Mutations in a minibinder against a protein kinase domain-containing protein

The target was a protein kinase domain-containing protein from leotiomyceta.

Target sequence: MAITKPTRLADKTGSDRKPSPVTSLRDLTIIEAWDSETNTPKYVTFYLVTDDEEVYFGQSSKNKRDMTLAEYSAALEHIRDDEVYPEVPTDAQLKIAPESLDDSLAFIKRPGLNCYETMKGSNYIPRALLDETLIMEQISKSSHPNIVGYYGCRVKRGRITAILLERLDQTLTQYASTPDFQQLDKVKFIEALESAVDYLHSLGLAHNDINPDNIMVQDRKPVLIDFGSSQPFGKRLQSLGTEGWYEELFFTSEKKHDTYSLNKLREWLQKLE

Starting binder sequence: MSIEEGLLIMPIEDGERIDVYIGDVKNEEKIKKKVKKFNKKAAKYGLKAILFYLNDGKLYAQVQRKEKKE

Predicted structure:
């Protein structure tokens, strides 16, 4: 007598969590993976972050343009919190951001899920978020007018899920293309950045990625952003500086990298009218 | 289709990022060489590496299309 199989659901009774069906591509972060040696697409990866900040990940060998919403939804699988979110350190008093802050009021900086597939099985993603959180906590003990404001971190399920920062609208790169740029006092602008960098260096930290895309402009004043590459002096770096803004590619956090970048920025501003 | 033509037709919308495997790297000299080579290649096709990162001896980049003037 042939035994008919139970339904596939019964054979797969398990603990897999599935999100609600995806109703818009806008809810997904979609990343194509490329092999630069063969110049061929490898696959597409995609991520969903829920309102409760649970993370789902999917992968497909299909081209992203050939994927339907149903196919995206079916491929999503739950990612454990410990793969993307660091534990709140037991010996740290972290500033918790007010729950009333949202995208309209603050910049919500989440873990870099763009590299999840390539960093899977490492501690890179949660470590990077923890490091940046602790750096922002240190920096913000004495606020500096030319360093981005820090509202605190978001905590869910005992883990840091986001950093909430002052919302700023315009990079120096963007500002340099506006008519108001003609009114900029370039000497005062650089002096303000030097003050911010001197403050950072007084804490034993280097930024390591100073360039016009990491400087915001508000009321003709600079605001230094993105401390994702920032580390204590002497610390080994896992991410690299930006082409055109370092003397030679470097692999260790050092104050001289920031000094070089500021000098290049001074030159860059003087060439622009 | 040549490798260069593949980069030219890469379907990157404005603001989208792609994650690119650059290659295996054993030491800092290999990293410098591959970063320099990749940046030159990407610039030729109107692309910009916005982040280089390392994991387990492998070099990766996140790449965006450069904003075009008008």
């Amino acid at each position: 007598m042939a035994i008919t199989k139970p339904t596939r659901l019964a054979d797969k009774t398990g603990s897999d969590r599935k999100p609600s069906p995806v109703t818009s591509l806008r809810d997904l972060t979609i990343i194509e993976a490329w092999d630069s040696e063969t110049n061929t697409p490898k696959y597409v990866t995609f991520y969903l972050v829920t309102d409760d900040e649970e993370v789902y990940f999917g992968q497909s060998s299909k081209n992203k343009r050939d994927m339907t919403l149903a196919e995206y939804s079916a491929a999503l699988e739950h990612i454990r919190d410990d793969e993307v979110y660091p534990e709140v350190p037991t010996d740290a008093q972290l500033k918790i951001a007010p729950e009333s802050l949202d995208d309209s009021l603050a910049f919500i900086k989440r873990p870099g899920l763009n590299c999840y597939e390539t960093m899977k099985g490492s501690n890179y993603i949660p470590r990077a978020l923890l490091d940046e959180t602790l750096i922002m906590e240190q920096i913000s003990k004495s606020s500096h007018p030319n360093i981005v404001g820090y509202y605190g971190c978001r905590v869910k399920r005992g883990r840091i899920t986001a950093i909430l920062l002052e919302r700023l609208d315009q990079t120096l790169t963007q500002y340099a293309s506006t008519p108001d740029f003609q009114q900029l006092d370039k000497v005062k602008f650089i002096e303000a950045l030097e003050s911010a960098v001197d403050y950072l260096h007084s804490l034993g930290l280097a930024h390591n990625d100073i360039n016009p895309d990491n400087i915001m402009v508000q009321d003709r004043k600079p605001v230094l952003i993105d401390f994702g590459s920032s580390q204590p002096f002497g610390k080994r770096l896992q991410s690299l500086g930006t082409e055109g803004w370092y003397e030679e590619l470097f692999f260790t956090s050092e104050k001289k990298h920031d000094t070089y970048s500021l000098n290049k920025l001074r030159e860059w501003l003087q060439k622009l009218e | 289709m040549s490798i260069e033509e593949g980069l030219l037709i890469m379907p990157i919308e404005d603001g989208e990022r792609i994650d690119v495997y650059i290659g295996d790297v054993k030491n800092e000299e290999k990293i410098k060489k591959k970063v320099k080579k990749f940046n030159k290649k990407a610039a030729k096709y109107g692309l910009k590496a916005i982040l280089f990162y390392l994991n387990d001896g492998k070099l990766y980049a996140q790449v965006q299309r450069k904003e075009k003037k008008e």

All structures and binding outcomes here were predicted from modelled interfaces, not measured.

Round 1 tested N39D/L54S. In the binder's second helix, N39 had hydrogen bonded to and rested against target E243, while L54, in the second strand, had paired its backbone with target Q238. The mutations were predicted to destabilize the complex greatly, and the starting design was retained. No reliable pose emerged. An aspartate beside E243 may have replaced a hydrogen bond with charge repulsion, although this could not be separated from the loss of the leucine.

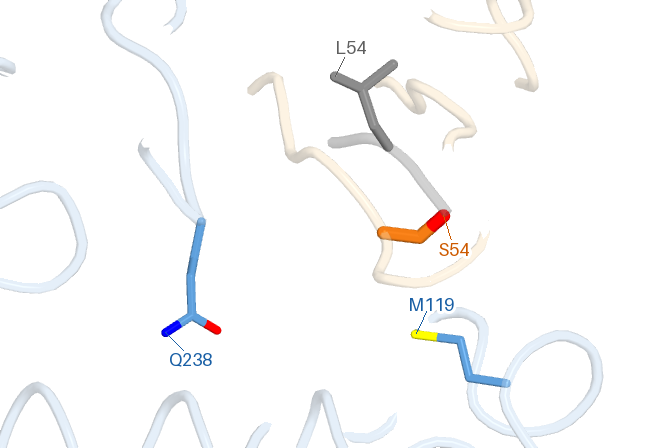
L54S near target M119 and Q238, with the old side chain in gray, the new one in orange and target residues in blue. Throughout, dashed lines are the polar contacts of just the one model drawn; the discussion ignores those that don't recur across predictions.

In round 2, E28S replaced a second-helix glutamate that formed a salt bridge with target R236 and lay against target F251. A large destabilization of the complex was predicted, and the mutation was dropped. The binder could no longer be placed with confidence. Serine, short and uncharged, probably supplied neither the ion pair nor much surface for the aromatic ring.

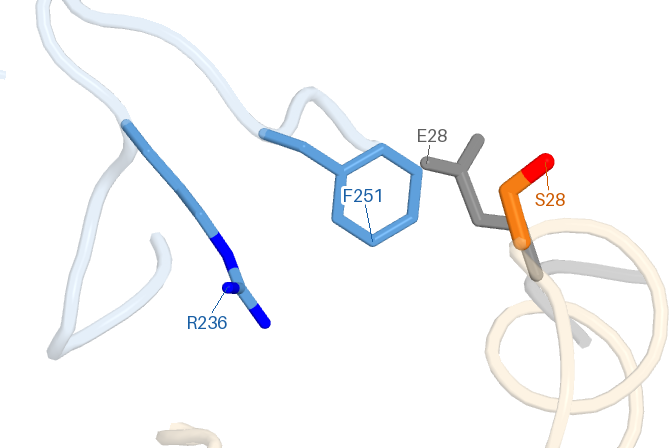
E28S with target R236 and F251.

Round 3 tried E28D at the same position beside target R236 and F251. Predicted stability was essentially unchanged, so E28 stayed. The aspartate preserved both interactions, and the backbone of binder S2 gained a hydrogen bond to target N39. A shorter side chain thus appeared acceptable if it kept the negative charge.

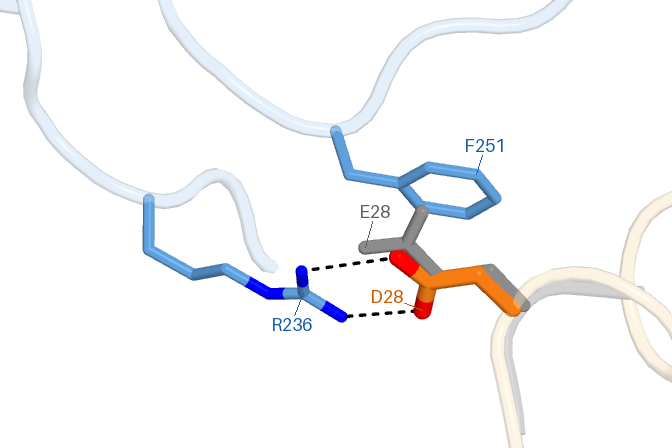
E28D with target R236 and F251.

Round 4 introduced P11R/E16Q into the loop after the binder's first helix. P11 had only grazed target E32 and K64, whereas E16 had formed a salt bridge with K64. The pair was predicted to stabilize the complex and gave the best design so far. The binder shifted, with R11 forming a backbone hydrogen bond to target E32 and lying against target W34. Q16 gave up the salt bridge and lightly brushed target I30 and I31. Unlike proline, arginine has a backbone NH, which may have helped the loop pair with the target strand, but neither mutation was tested alone.

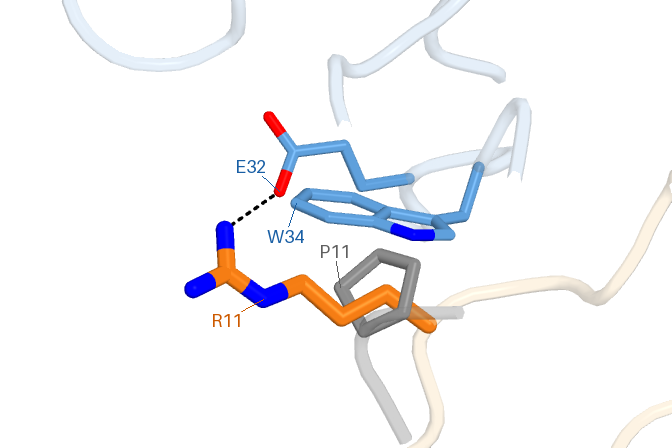
P11R with target E32 and W34, the old binder superimposed on the new pose.

Round 5 added F38W/Y53E to that design. F38, in the second helix, had no persistent target contact, while Y53, in the second strand, sat against target M119, Y124 and S239. The combination was predicted to destabilize the complex severely and was discarded. Modelling gave no dependable pose. Placing a carboxylate against methionine and tyrosine was a plausible cause, though the bulkier tryptophan could also have contributed.

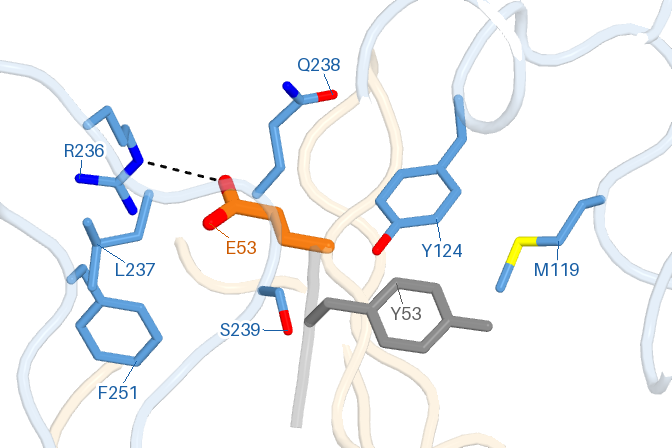
Y53E among target residues including M119, Y124 and S239.

In round 6, E5M/E28L changed a first-helix glutamate with no lasting target contact and the glutamate beside target R236 and F251. The complex was predicted to be much less stable, and neither mutation was kept. The binding arrangement was left uncertain. Removal of the charge facing R236 offered the simplest explanation, consistent with E28S.

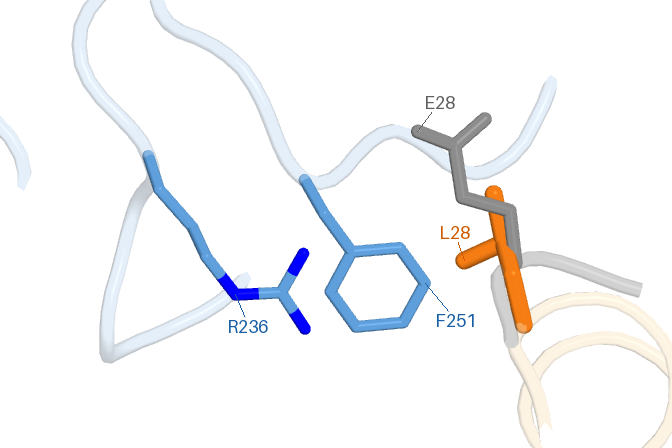
E28L with target R236 and F251.

Round 7 examined M10I, at a loop residue that leaned on target A33. This was predicted to leave stability about the same, and methionine was retained. The isoleucine made only marginal contact with target I31 and E32, suggesting that the methionine's packing had contributed little.

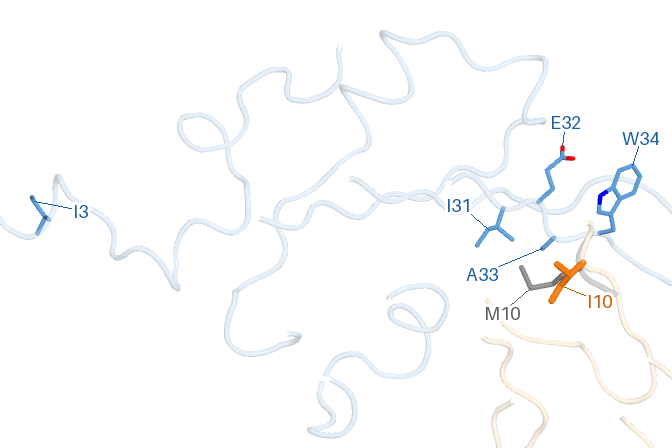
M10I beside the target strand from I31 to W34.

Round 8 returned to the binder's partner for target R236 and F251 with E28A. The mutation was predicted to destabilize the complex and was not adopted. Alanine still touched F251, but the salt bridge disappeared, as did the packing of binder K32, V35 and L54 against target F251, L249 and L240, respectively. The ion pair may therefore have helped seat the surrounding surface. The contacts did not explain why alanine cost less than serine had in the starting design.

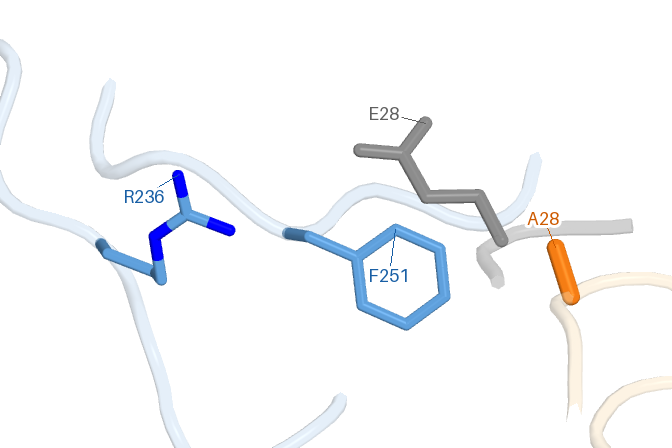
E28A with target R236 and F251.

Round 9 tested M10E/E28W, altering both the loop contact with target A33 and the helix contact with target R236 and F251. Strong destabilization of the complex was predicted, and the pair was rejected. In a shifted pose, E10 found no steady partner, while W28 spread across target L249, F250 and F251. Binder Q16 and R17 gained contacts with the target strand, but binder R11, I18 and I31 lost packing. The added aromatic surface apparently could not make up for the missing salt bridge, the new loop charge, or both.

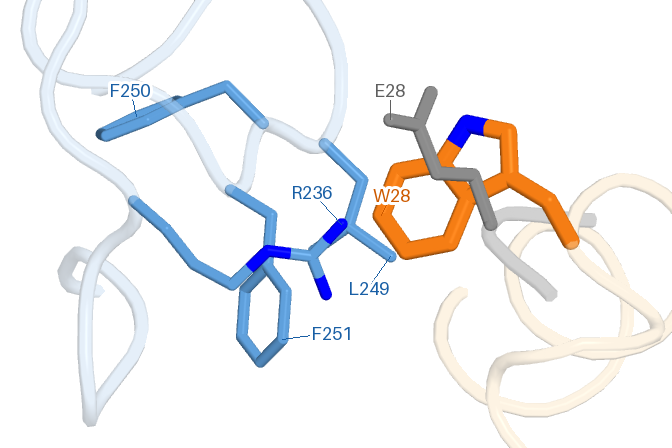
E28W with target R236, L249, F250 and F251.

In round 10, I31L altered a residue of the binder's second helix that rested on target F251. Although chemically conservative, it was predicted to destabilize the complex greatly, and isoleucine was kept. The leucine reached target L240 and L249 as well as F251, and binder Y60 gained contact with target T118. However, binder E28 lost its salt bridge, and binder K32 and L54 came away from F251 and L240, respectively. The different branching may have displaced these neighbours.

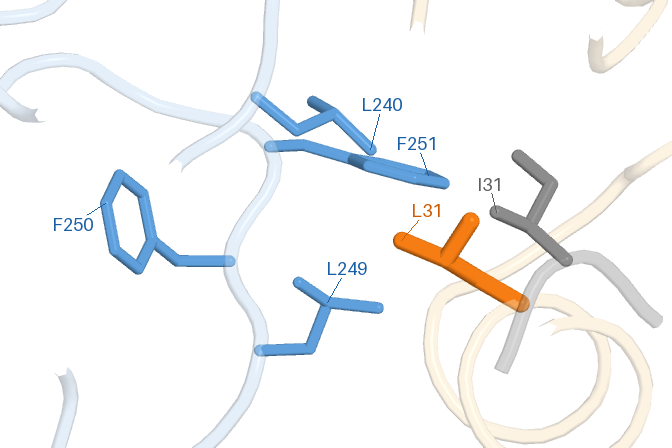
Binder I31L with target L240, L249, F250 and F251.

Round 11 probed the same contact with target F251 using I31Y. The predicted complex was sharply destabilized, and the mutation was set aside. No trustworthy pose was obtained. Together with the leucine result, this suggested that the site depended on the compact, beta-branched shape of isoleucine.

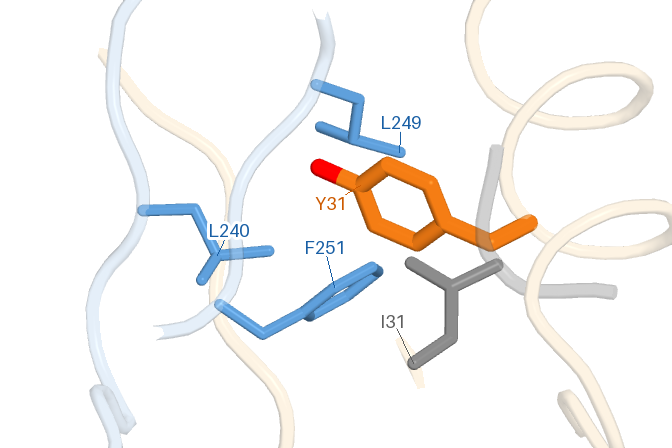
Binder I31Y with target L240, L249 and F251.

Round 12 applied R17N/E28L. The backbone of loop residue R17 had hydrogen bonded to target N114, and E28 had engaged target R236 and F251. These mutations were predicted to destabilize the complex substantially and were dropped. N17 scarcely reached N114, and L28 kept only the F251 contact. Binder K32 and L54 again lost packing, and binder N55 lost a hydrogen bond to target S122. The resemblance to E28A pointed to the missing carboxylate, without excluding a cost from R17N.

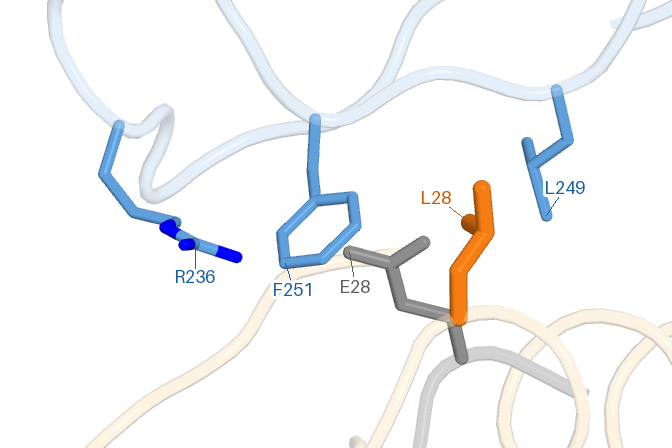
E28L with target R236, L249 and F251.

In round 13, the mutations were I9S/Y21W. Loop residue I9 had paired its backbone with target W34, while Y21, in the first strand, had no consistent target contact in this pose. The pair was predicted to stabilize the complex and was carried forward. S9 hydrogen bonded to the W34 backbone, and W21 remained without a steady partner. Binder D19 gained packing against target N114, while binder N55 lost its bond to target S122. A small polar residue may have suited the strand edge, but an indirect effect of W21 was also possible.

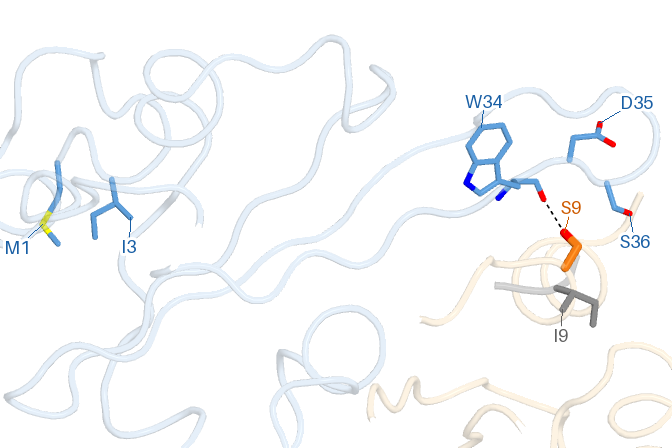
I9S near target residues including W34, D35 and S36.

Round 14 made the single mutation M10Y, where methionine lay against target A33. Stabilization of the complex was predicted, making this the best design so far. The tyrosine covered target I31 and A33 and hydrogen bonded to target E117. Nearby, binder L8 gained contact with target S36, and binder R11 packed against target E32 and renewed its backbone bond there. A ring tipped with a hydroxyl probably served both the nonpolar patch and the adjacent carboxylate, as methionine, isoleucine and glutamate could not.

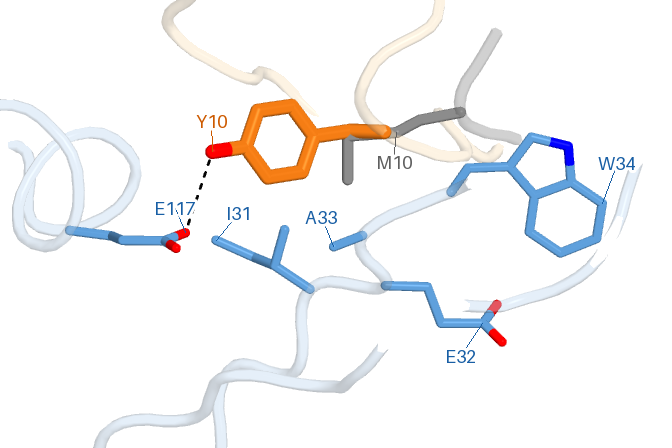
M10Y with target I31, E32, A33, W34 and E117.

Round 15 tested K48L/L54I in the second strand, where K48 formed a salt bridge with target D213 and the L54 backbone bonded to target Q238. No appreciable change in stability was predicted, and the pair was not kept. L48 lost contact with the target. I54 preserved the backbone bonding and added packing against target L240 and F251, while binder N55 gained a hydrogen bond to Q238. The gains and the loss may have cancelled, or each may have mattered little.

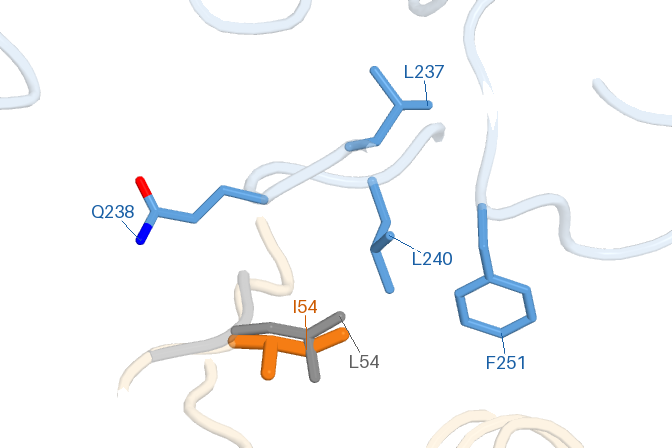
L54I with target L237, Q238, L240 and F251.

In round 16, S9W/R11E changed two loop residues whose backbones paired with target W34 and E32, respectively; R11 also lay against both. The mutations were predicted to destabilize the complex and were discarded. W9 touched W34 and E11 touched E32, but both backbone pairings were gone. Binder L8 lost target S36, and binder Y10 lost target I31 and E117. Repulsion between E11 and the nearby E32, the bulk of W9, or both may have loosened the loop.

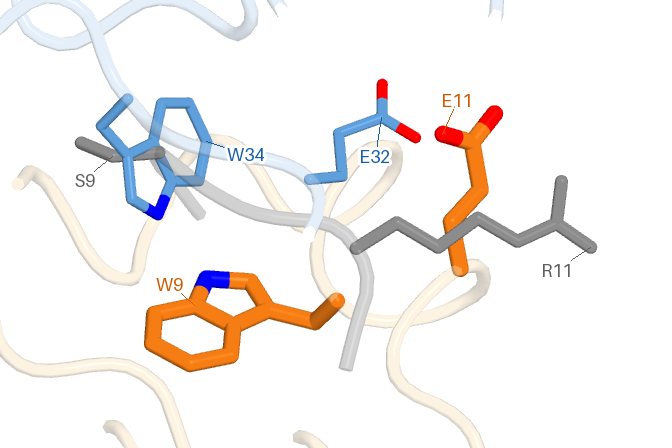
S9W/R11E with target E32 and W34.

Round 17 introduced E13D/R17L in the same loop. E13 had formed a salt bridge with target K64 while lying near the like-charged target E32, and the R17 backbone had bonded to target N114. The predicted effect on stability was neutral, so the best design so far stood. D13 barely reached K64, perhaps shedding attraction and repulsion together. L17 kept the bond to N114, which evidently did not require arginine.

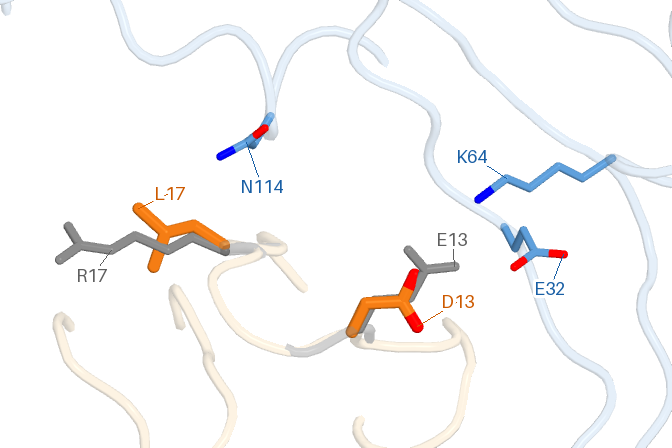
E13D/R17L with target E32, K64 and N114.

The best design overall came from round 14 and carried I9S/M10Y/P11R/E16Q/Y21W. It was predicted to form a far more stable complex than the starting design, with a confidently modelled interface.

Final binder sequence: MSIEEGLLSYRIEDGQRIDVWIGDVKNEEKIKKKVKKFNKKAAKYGLKAILFYLNDGKLYAQVQRKEKKE

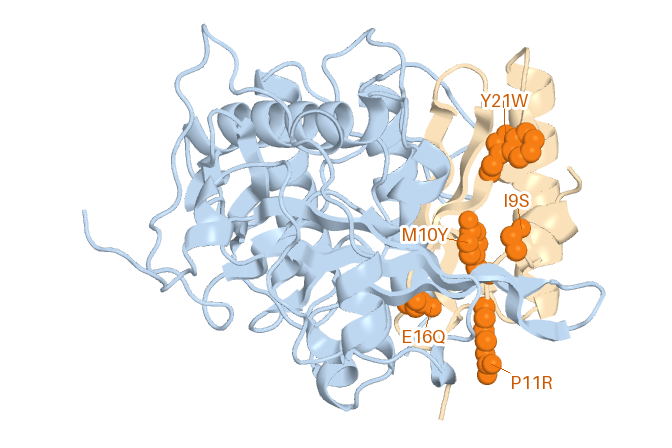
The final complex, with the target in pale blue, the binder in pale orange and side chains that differ from the start as orange spheres.

Overall, the predictions favored a binder loop that paired its backbone with target E32 and W34. Tyrosine at binder position 10, spanning target I31, A33 and E117, was the only mutation predicted to stabilize the complex on its own. Serine at 9 and arginine at 11 were each favored alongside a second mutation. In the binder's second helix, the models preferred an acidic residue at 28 facing target R236 and isoleucine at 31 against target F251. The second strand supplied backbone bonds from F52 and L54 to target L240 and Q238, and set the aromatic Y53 against target M119 and Y124.

The predictions argued against removing the charge at binder position 28 or placing leucine or tyrosine at 31, even when the new side chain touched more of the target. On the weaker evidence of paired mutations, they also disfavored tryptophan at 9 and acidic residues at 10, 11, 39 and 53, positions that faced target carboxylates or largely nonpolar surface.